User: How can a small helical binder grip a site that mixes charged side chains, exposed aromatic rings and a glycine-ended tail offering mostly backbone? The target is a MoaD/ThiS family protein from Boudabousia liubingyangii.

Target sequence: MAEDFLVRFYAGAAAAAQTDDWPVDTASLETVQDLLDYLSGQREALAPIFEVATFLCAGKPVTDRTLPLAQLAAPQLDVLPPFAGG

Starting minibinder: SSNYYNFRIGDEDNGILLFSKKKKKWVKVSADAKSKLGQKILNEIADTVRRIVKDNPEDVVLLIIDHIIERAEKLAKKMKAKGEGFTVEEQ

The two are predicted to dock like this:
């Protein structure tokens, strides 16, 4: 079974993603940036969201997008955009 | 309600109490009934908190709530400059 990485979208990010939750097979993805590129490649509306959103993993900010996904504390990412901006 | 949030304070000017682990204080996020933008922001925060509490263990919830409070504080400054009734106040 492929390893699941869960991306959760809030507020306007969920509208842009057309889902609240997106399980991603990350076997061919290395970094946070690779994950973001994959998601925005599937849903173009996410690209501007990713420019302004806060990314959290287990409640902690993820600011270095070159960070390998394997170094995240959990296999999940929360996408929290500015409120009332979505 | 729970130990870390409470909704609908006062009923007339819808509000949320959020516990800030960082501040060790309750923080009230509220919007004037006449502010459509303020009410929209408040509803988005309430919905986000509801999902976070449902989907995460308590220690993670507390961390995310502090991020939400920080962002609400920044929004309150912006809304004040626009004359919109959206406020964040430590209790």
């Amino acid at each position: 079974m492929a390893e699941d990485f869960l991306v959760r979208f809030y507020a306007g990010a969920a509208a842009a993603a057309q889902t609240d939750d997106w399980p991603v097979d990350t076997a061919s993805l290395e970094t946070v940036q690779d994950l973001l590129d994959y998601l925005s490649g599937q849903r173009e509306a996410l690209a501007p969201i990713f420019e302004v959103a806060t990314f959290l993993c287990a409640g902690k900010p993820v600011t270095d997008r070159t960070l390998p996904l394997a170094q995240l504390a959990a296999p999940q990412l929360d996408v929290l955009p500015p409120f009332a901006g979505g | 309600s729970s130990n870390y949030y409470n909704f609908r304070i006062g009923d007339e000017d819808n509000g949320i109490l959020l516990f800030s682990k960082k501040k060790k204080k309750w923080v009230k996020v509220s919007a004037d009934a006449k502010s459509k933008l303020g009410q929209k922001i408040l509803n988005e925060i309430a919905d986000t908190v509801r999902r976070i509490v449902k989907d995460n263990p308590e220690d993670v919830v507390l961390l995310i709530i502090d991020h939400i409070i920080e962002r609400a504080e920044k929004l309150a400054k912006k809304m004040k400059a626009k004359g919109e009734g959206f406020t964040v106040e430590e209790q």

Advisor: It needs different chemistry for each part. The binder's first helix runs from the target's tail, around F83 and A84, past target Y10 to target R8, D20 and D21. Its second helix covers target L56 and the neighboring loop. Every structure and outcome here is a computed prediction, and none was measured.

User: Trial 1 makes the binder edits L37K, I52V, N56K and R71N. What happens?

Advisor: Predicted affinity rises, and this becomes the running best. K56 trades a hydrogen bond to target R8 for one to target Q76 and a salt bridge with target D78, despite R8's like charge nearby. N71 keeps a bond to the backbone of target P81 and shifts from target L80 to F83. V52 still meets target Y10, and K37 only grazes target A84. No single edit can take the credit yet.

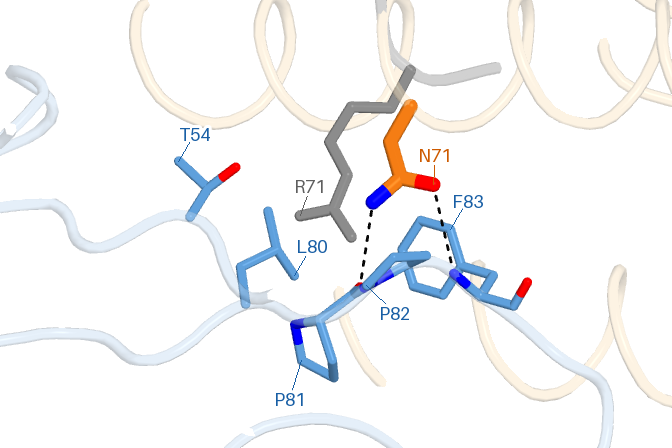
R71N near target L80, P81 and F83, with the old side chain gray, the new one orange and target residues blue. Only one of the repeated predictions is pictured each time, with dashes for its possible hydrogen bonds; the text goes by what most predictions agree on, which may be fewer bonds.

User: What about E44W, T48L, L63F and H67E in trial 2?

Advisor: Predicted affinity falls sharply, and the binder cannot be placed reliably. E44 bonded to the target's tail backbone, T48 lay against target Y10 and F83, and L63 and H67 met target G59. Added bulk and lost hydrogen bonds are both plausible causes.

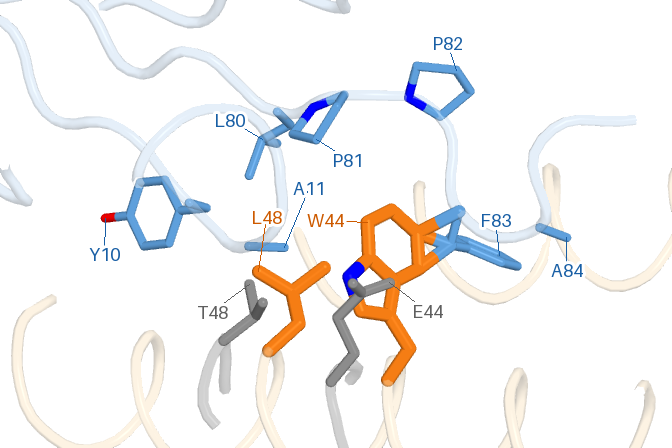
E44W and T48L near target Y10, F83 and A84.

User: And K56L in trial 3?

Advisor: This is expected to be a weaker binder. Leucine gives up the bonds to target Q76 and D78 and makes little contact in return, suggesting that lysine's polar tip is useful here.

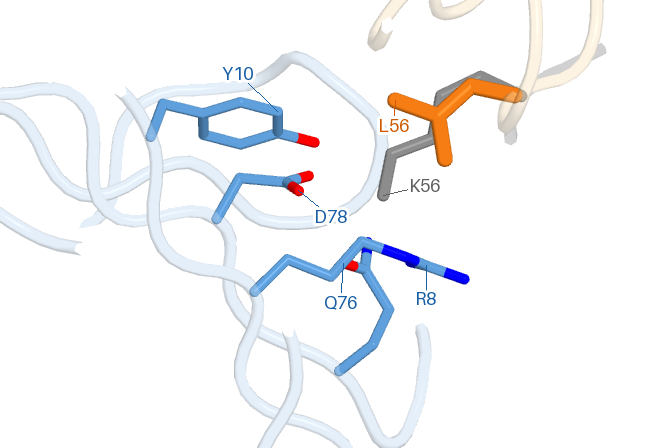
K56L near target R8, Q76 and D78.

User: Trial 4 is E44Q.

Advisor: Predicted affinity holds about level, and E44 stays. Glutamine also bonds to the backbone of target A84 and G85, so hydrogen bonding probably matters more than charge.

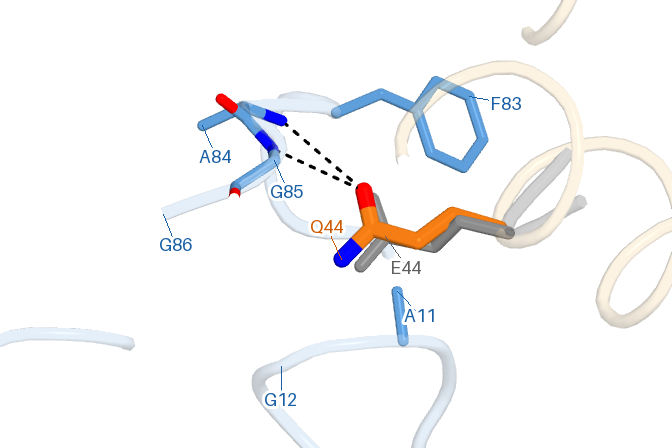
E44Q beside target F83, A84 and G85.

User: What do E44K, D55G, I64L and L75F do in trial 5?

Advisor: They are predicted to destabilize the complex greatly, leaving no dependable structure. Lysine cannot accept hydrogen bonds from the target's tail, and glycine removes D55's salt bridge with target R8. Altered packing at target L56 and F83 could also contribute.

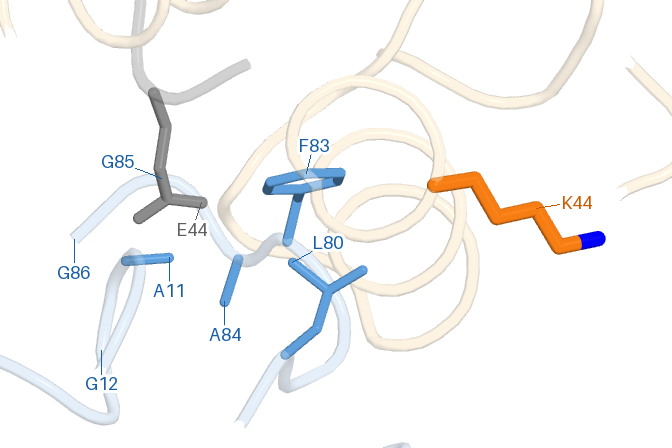
E44K laid onto the earlier design's pose, near target A84 and G85.

User: How does R51Y fare in trial 6?

Advisor: It is expected to reduce affinity. Arginine formed salt bridges with target D20 and D21 and bonded to the backbone of target F9 and D20. Tyrosine still lies against target Y10 and bonds to target R8, but that apparently does not compensate. Elsewhere, K56 and N71 lose their bonds to target Q76 and P81.

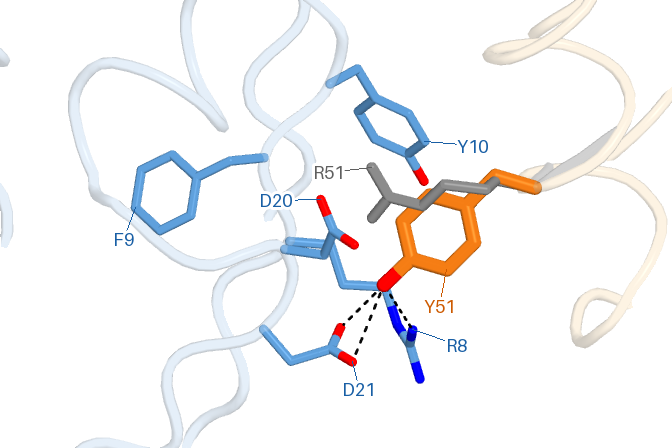
R51Y among target R8, Y10, D20 and D21.

User: And L75A in trial 7?

Advisor: This edit is predicted to stabilize the complex and joins the running best. Alanine hardly reaches target F83, where leucine made contact. Meanwhile, binder I68 gains contact with target L80, and binder H67 loses its bond to target G59. A smaller side chain may let the helix settle differently, though the contacts do not clearly explain the gain.

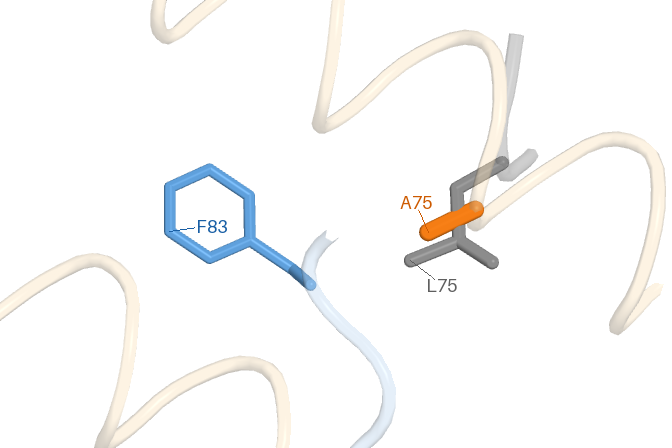
L75A beside target F83.

User: Trial 8 is R51K.

Advisor: Little change in affinity is expected, so R51 remains. Lysine loses the salt bridge to target D21 but keeps the one to D20, along with contacts to target F9 and Y10. That seems sufficient.

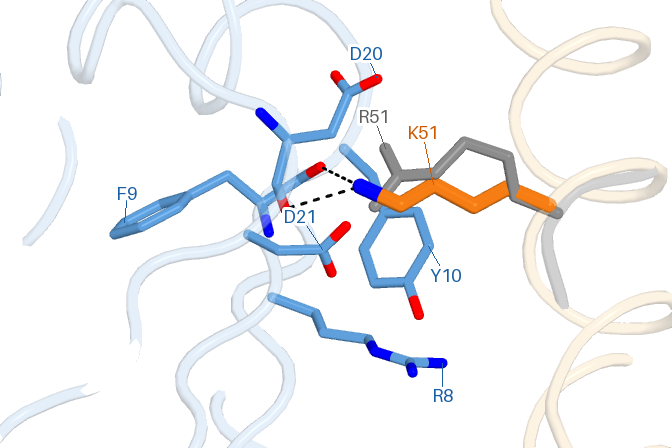
R51K near target F9, Y10, D20 and D21.

User: What follows from I45M, R51Y, I64L and A75M in trial 9?

Advisor: The design is expected to be a much weaker binder, with no trustworthy placement. R51Y was already unfavorable alone. The other edits reshape side chains beside target F83 and L56 and may compound the loss.

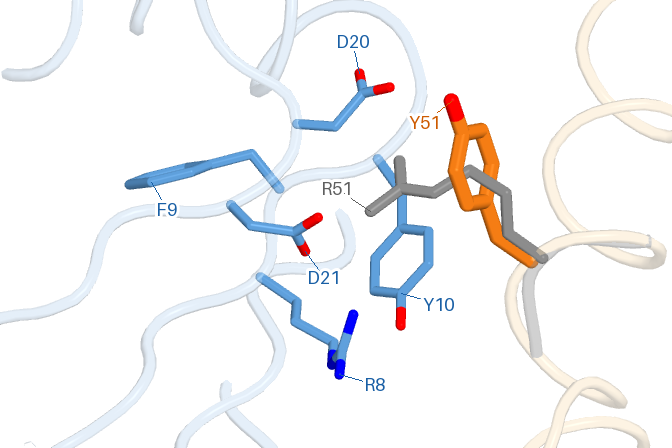
R51Y laid onto the earlier design's pose, near target Y10 and D20.

User: Trial 10 combines Y4D, K40R, I41V and V52I.

Advisor: Predicted affinity is about the same, and none is kept. V41 and I52 preserve the contacts with target A84 and Y10, as similar branched side chains might. R40 adds a bond to the backbone of target G85, while position 4 has no lasting target contact.

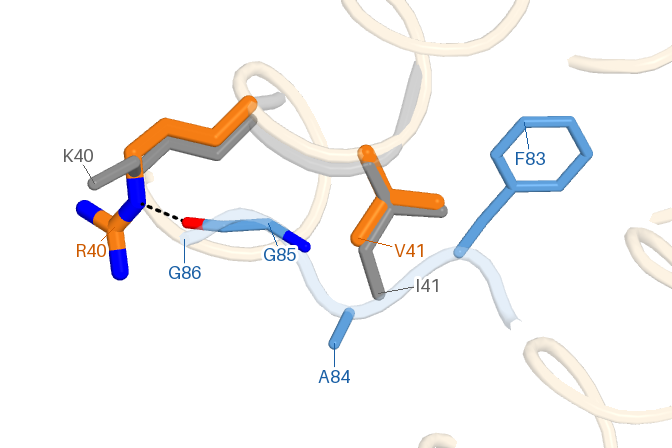
I41V and K40R near target A84 and G85.

User: And K40R alone in trial 11?

Advisor: Again, predicted affinity hardly moves, and K40 stays. Both side chains rest against target G85, and arginine's extra hydrogen bond brings no evident benefit.

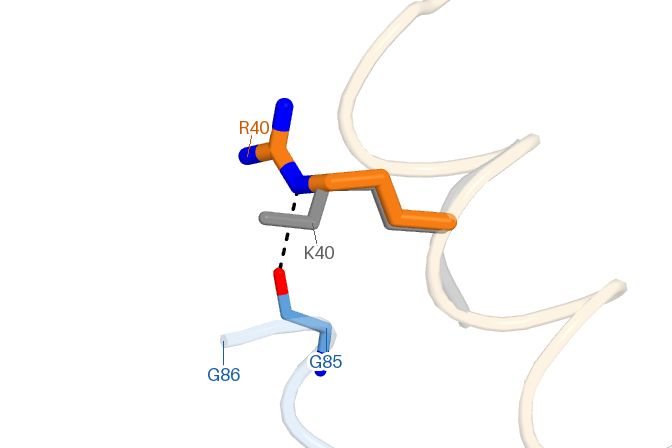
K40R beside target G85 and G86.

User: What does A75S do in trial 12?

Advisor: The complex is predicted to be about as stable, and A75 is retained. Serine adds a bond to the backbone of target F83, which alanine only brushed. Small size may matter more here than polarity.

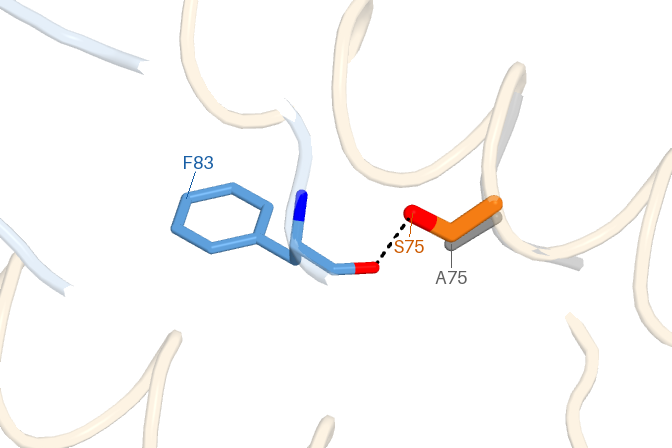
A75S beside target F83.

User: Trial 13 is V27I.

Advisor: Expected affinity is essentially unchanged, and the edit is dropped. Neither side chain at this strand position makes steady contact with the target.

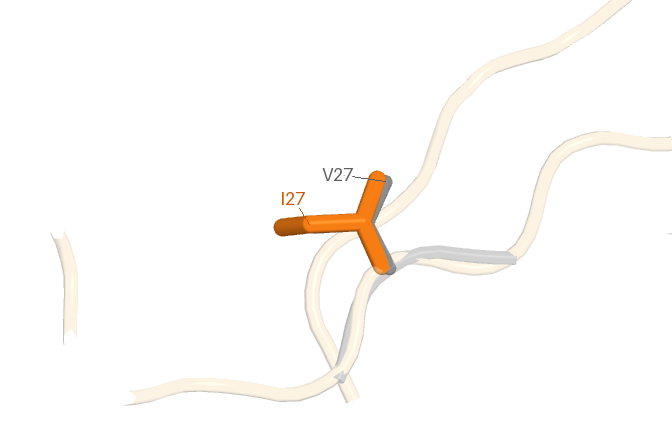
V27I, with no target residue close enough to draw.

User: What about K37R, R51L, V52I and K56R in trial 14?

Advisor: This is expected to be a comparable binder, so the running best stands. R37, I52 and R56 maintain contacts with target A84, Y10 and D78, respectively. L51 loses the salt bridges with target D20 and D21 but still touches Y10. Those bridges therefore seem dispensable in this combination, and tyrosine's earlier cost may partly reflect its shape.

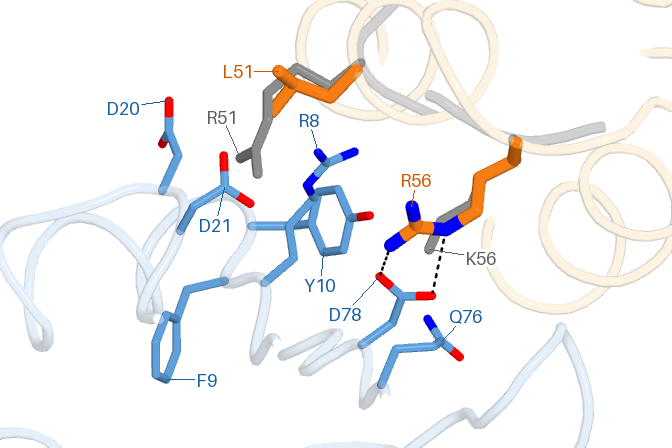
R51L and K56R near target R8, Y10, D20 and D78.

User: And N71Q in trial 15?

Advisor: Predicted affinity stays similar, and N71 remains. The longer amide bonds to target T54 instead of the P81 backbone while still touching target F83, apparently an even trade.

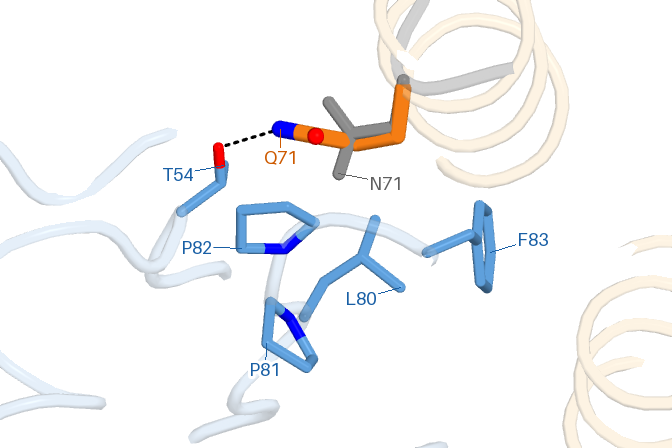
N71Q among target T54, L80, P81 and F83.

User: Trial 16 is N3H.

Advisor: No real shift in affinity is predicted, and N3 stays. This loop position has no persistent target contact before or after.

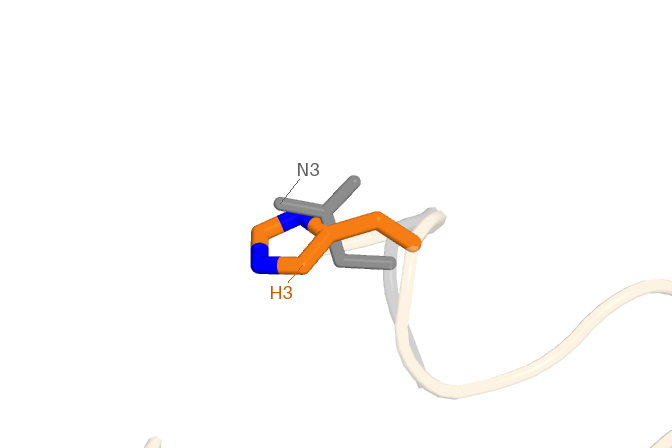
N3H, with no target residue near enough to show.

User: How does I41K fare in trial 17?

Advisor: Predicted affinity falls. Isoleucine sat against target A84, whereas lysine engages target F83. Binder E44 loses its bonds to target A84 and G85, and binder K40 loses contact with G85. A compact nonpolar residue probably helps hold the tail where its neighbors can reach it.

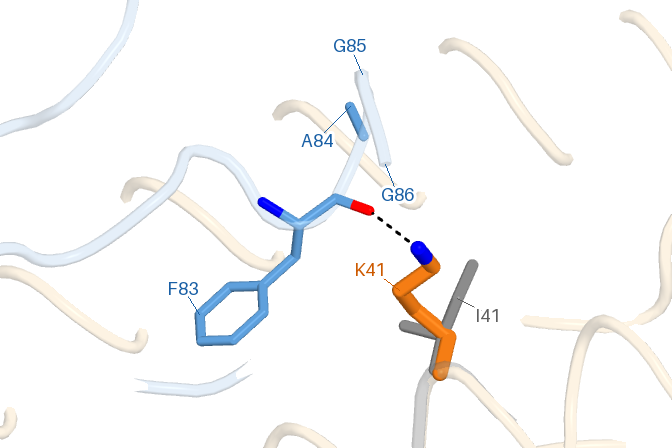
I41K near target F83, A84 and G85.

User: Trial 18 brings K37M, I45T, H67Y and A72K.

Advisor: Together they are expected to reduce affinity greatly, and the binding arrangement becomes uncertain. K37 bonded to target A84, and H67 lay against target L56 and P61. Changing those, or placing polar T45 and charged K72 by the ring of target F83, could be responsible.

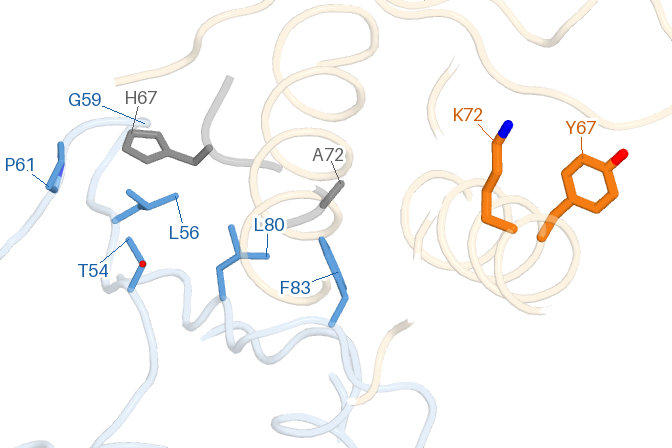
H67Y and A72K laid onto the earlier design's pose, near target L56, P61 and F83.

User: What do E44D, V52A, H67G and N71M do in trial 19?

Advisor: They are predicted to destabilize the complex severely. The shorter D44 touches target F83 but loses the bonds to the tail backbone. G67 gives up target L56 and P61 and may loosen its helix. A52 still meets target Y10, and M71 exchanges a bond to target P81 for packing against target T54 and L80. The individual effects cannot be separated.

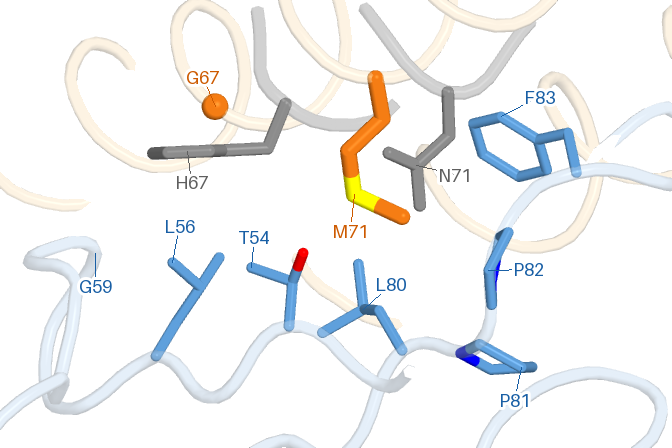
N71M and H67G near target T54, L56, L80 and F83.

User: Which design is best overall?

Advisor: The one from trial 7, carrying L37K, I52V, N56K, R71N and L75A. It is expected to be a much stronger binder than the start, and its interface is modelled with confidence.

Its sequence: SSNYYNFRIGDEDNGILLFSKKKKKWVKVSADAKSKKGQKILNEIADTVRRVVKDKPEDVVLLIIDHIIENAEKAAKKMKAKGEGFTVEEQ

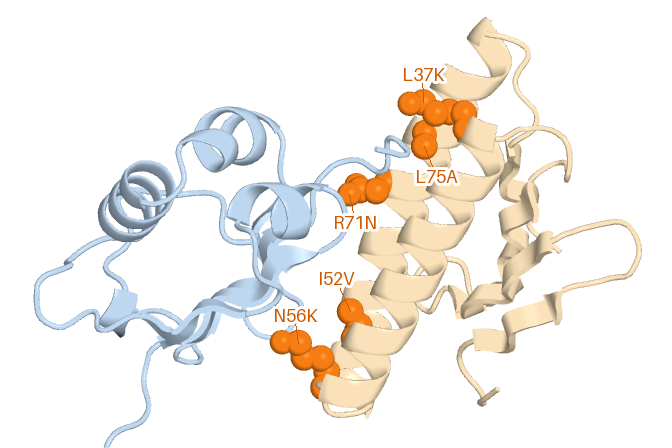
The whole final complex, with the target pale blue, the binder pale orange and side chains that differ from the start as orange spheres.

User: What does this target want from a binder?

Advisor: Along the target's tail, the predictions favor a branched nonpolar residue at binder position 41 and glutamate or glutamine at 44 to bond with the backbone. Around target F83, they favor keeping binder I45, T48 and I68, with an amide at 71 and a small residue at 75. Binder I64 and H67 cover target L56, though neither was edited alone.

At the charged end, they favor a positive residue at 56 facing target D78, and valine or isoleucine at 52 against target Y10, while D55 pairs with target R8. Arginine or lysine suits position 51, with leucine tolerated in one combination.

They disfavor lysine at 41, tyrosine at 51 and leucine at 56 or 75. The largest predicted losses come from combinations that disturb both helices at once around the target's tail and L56.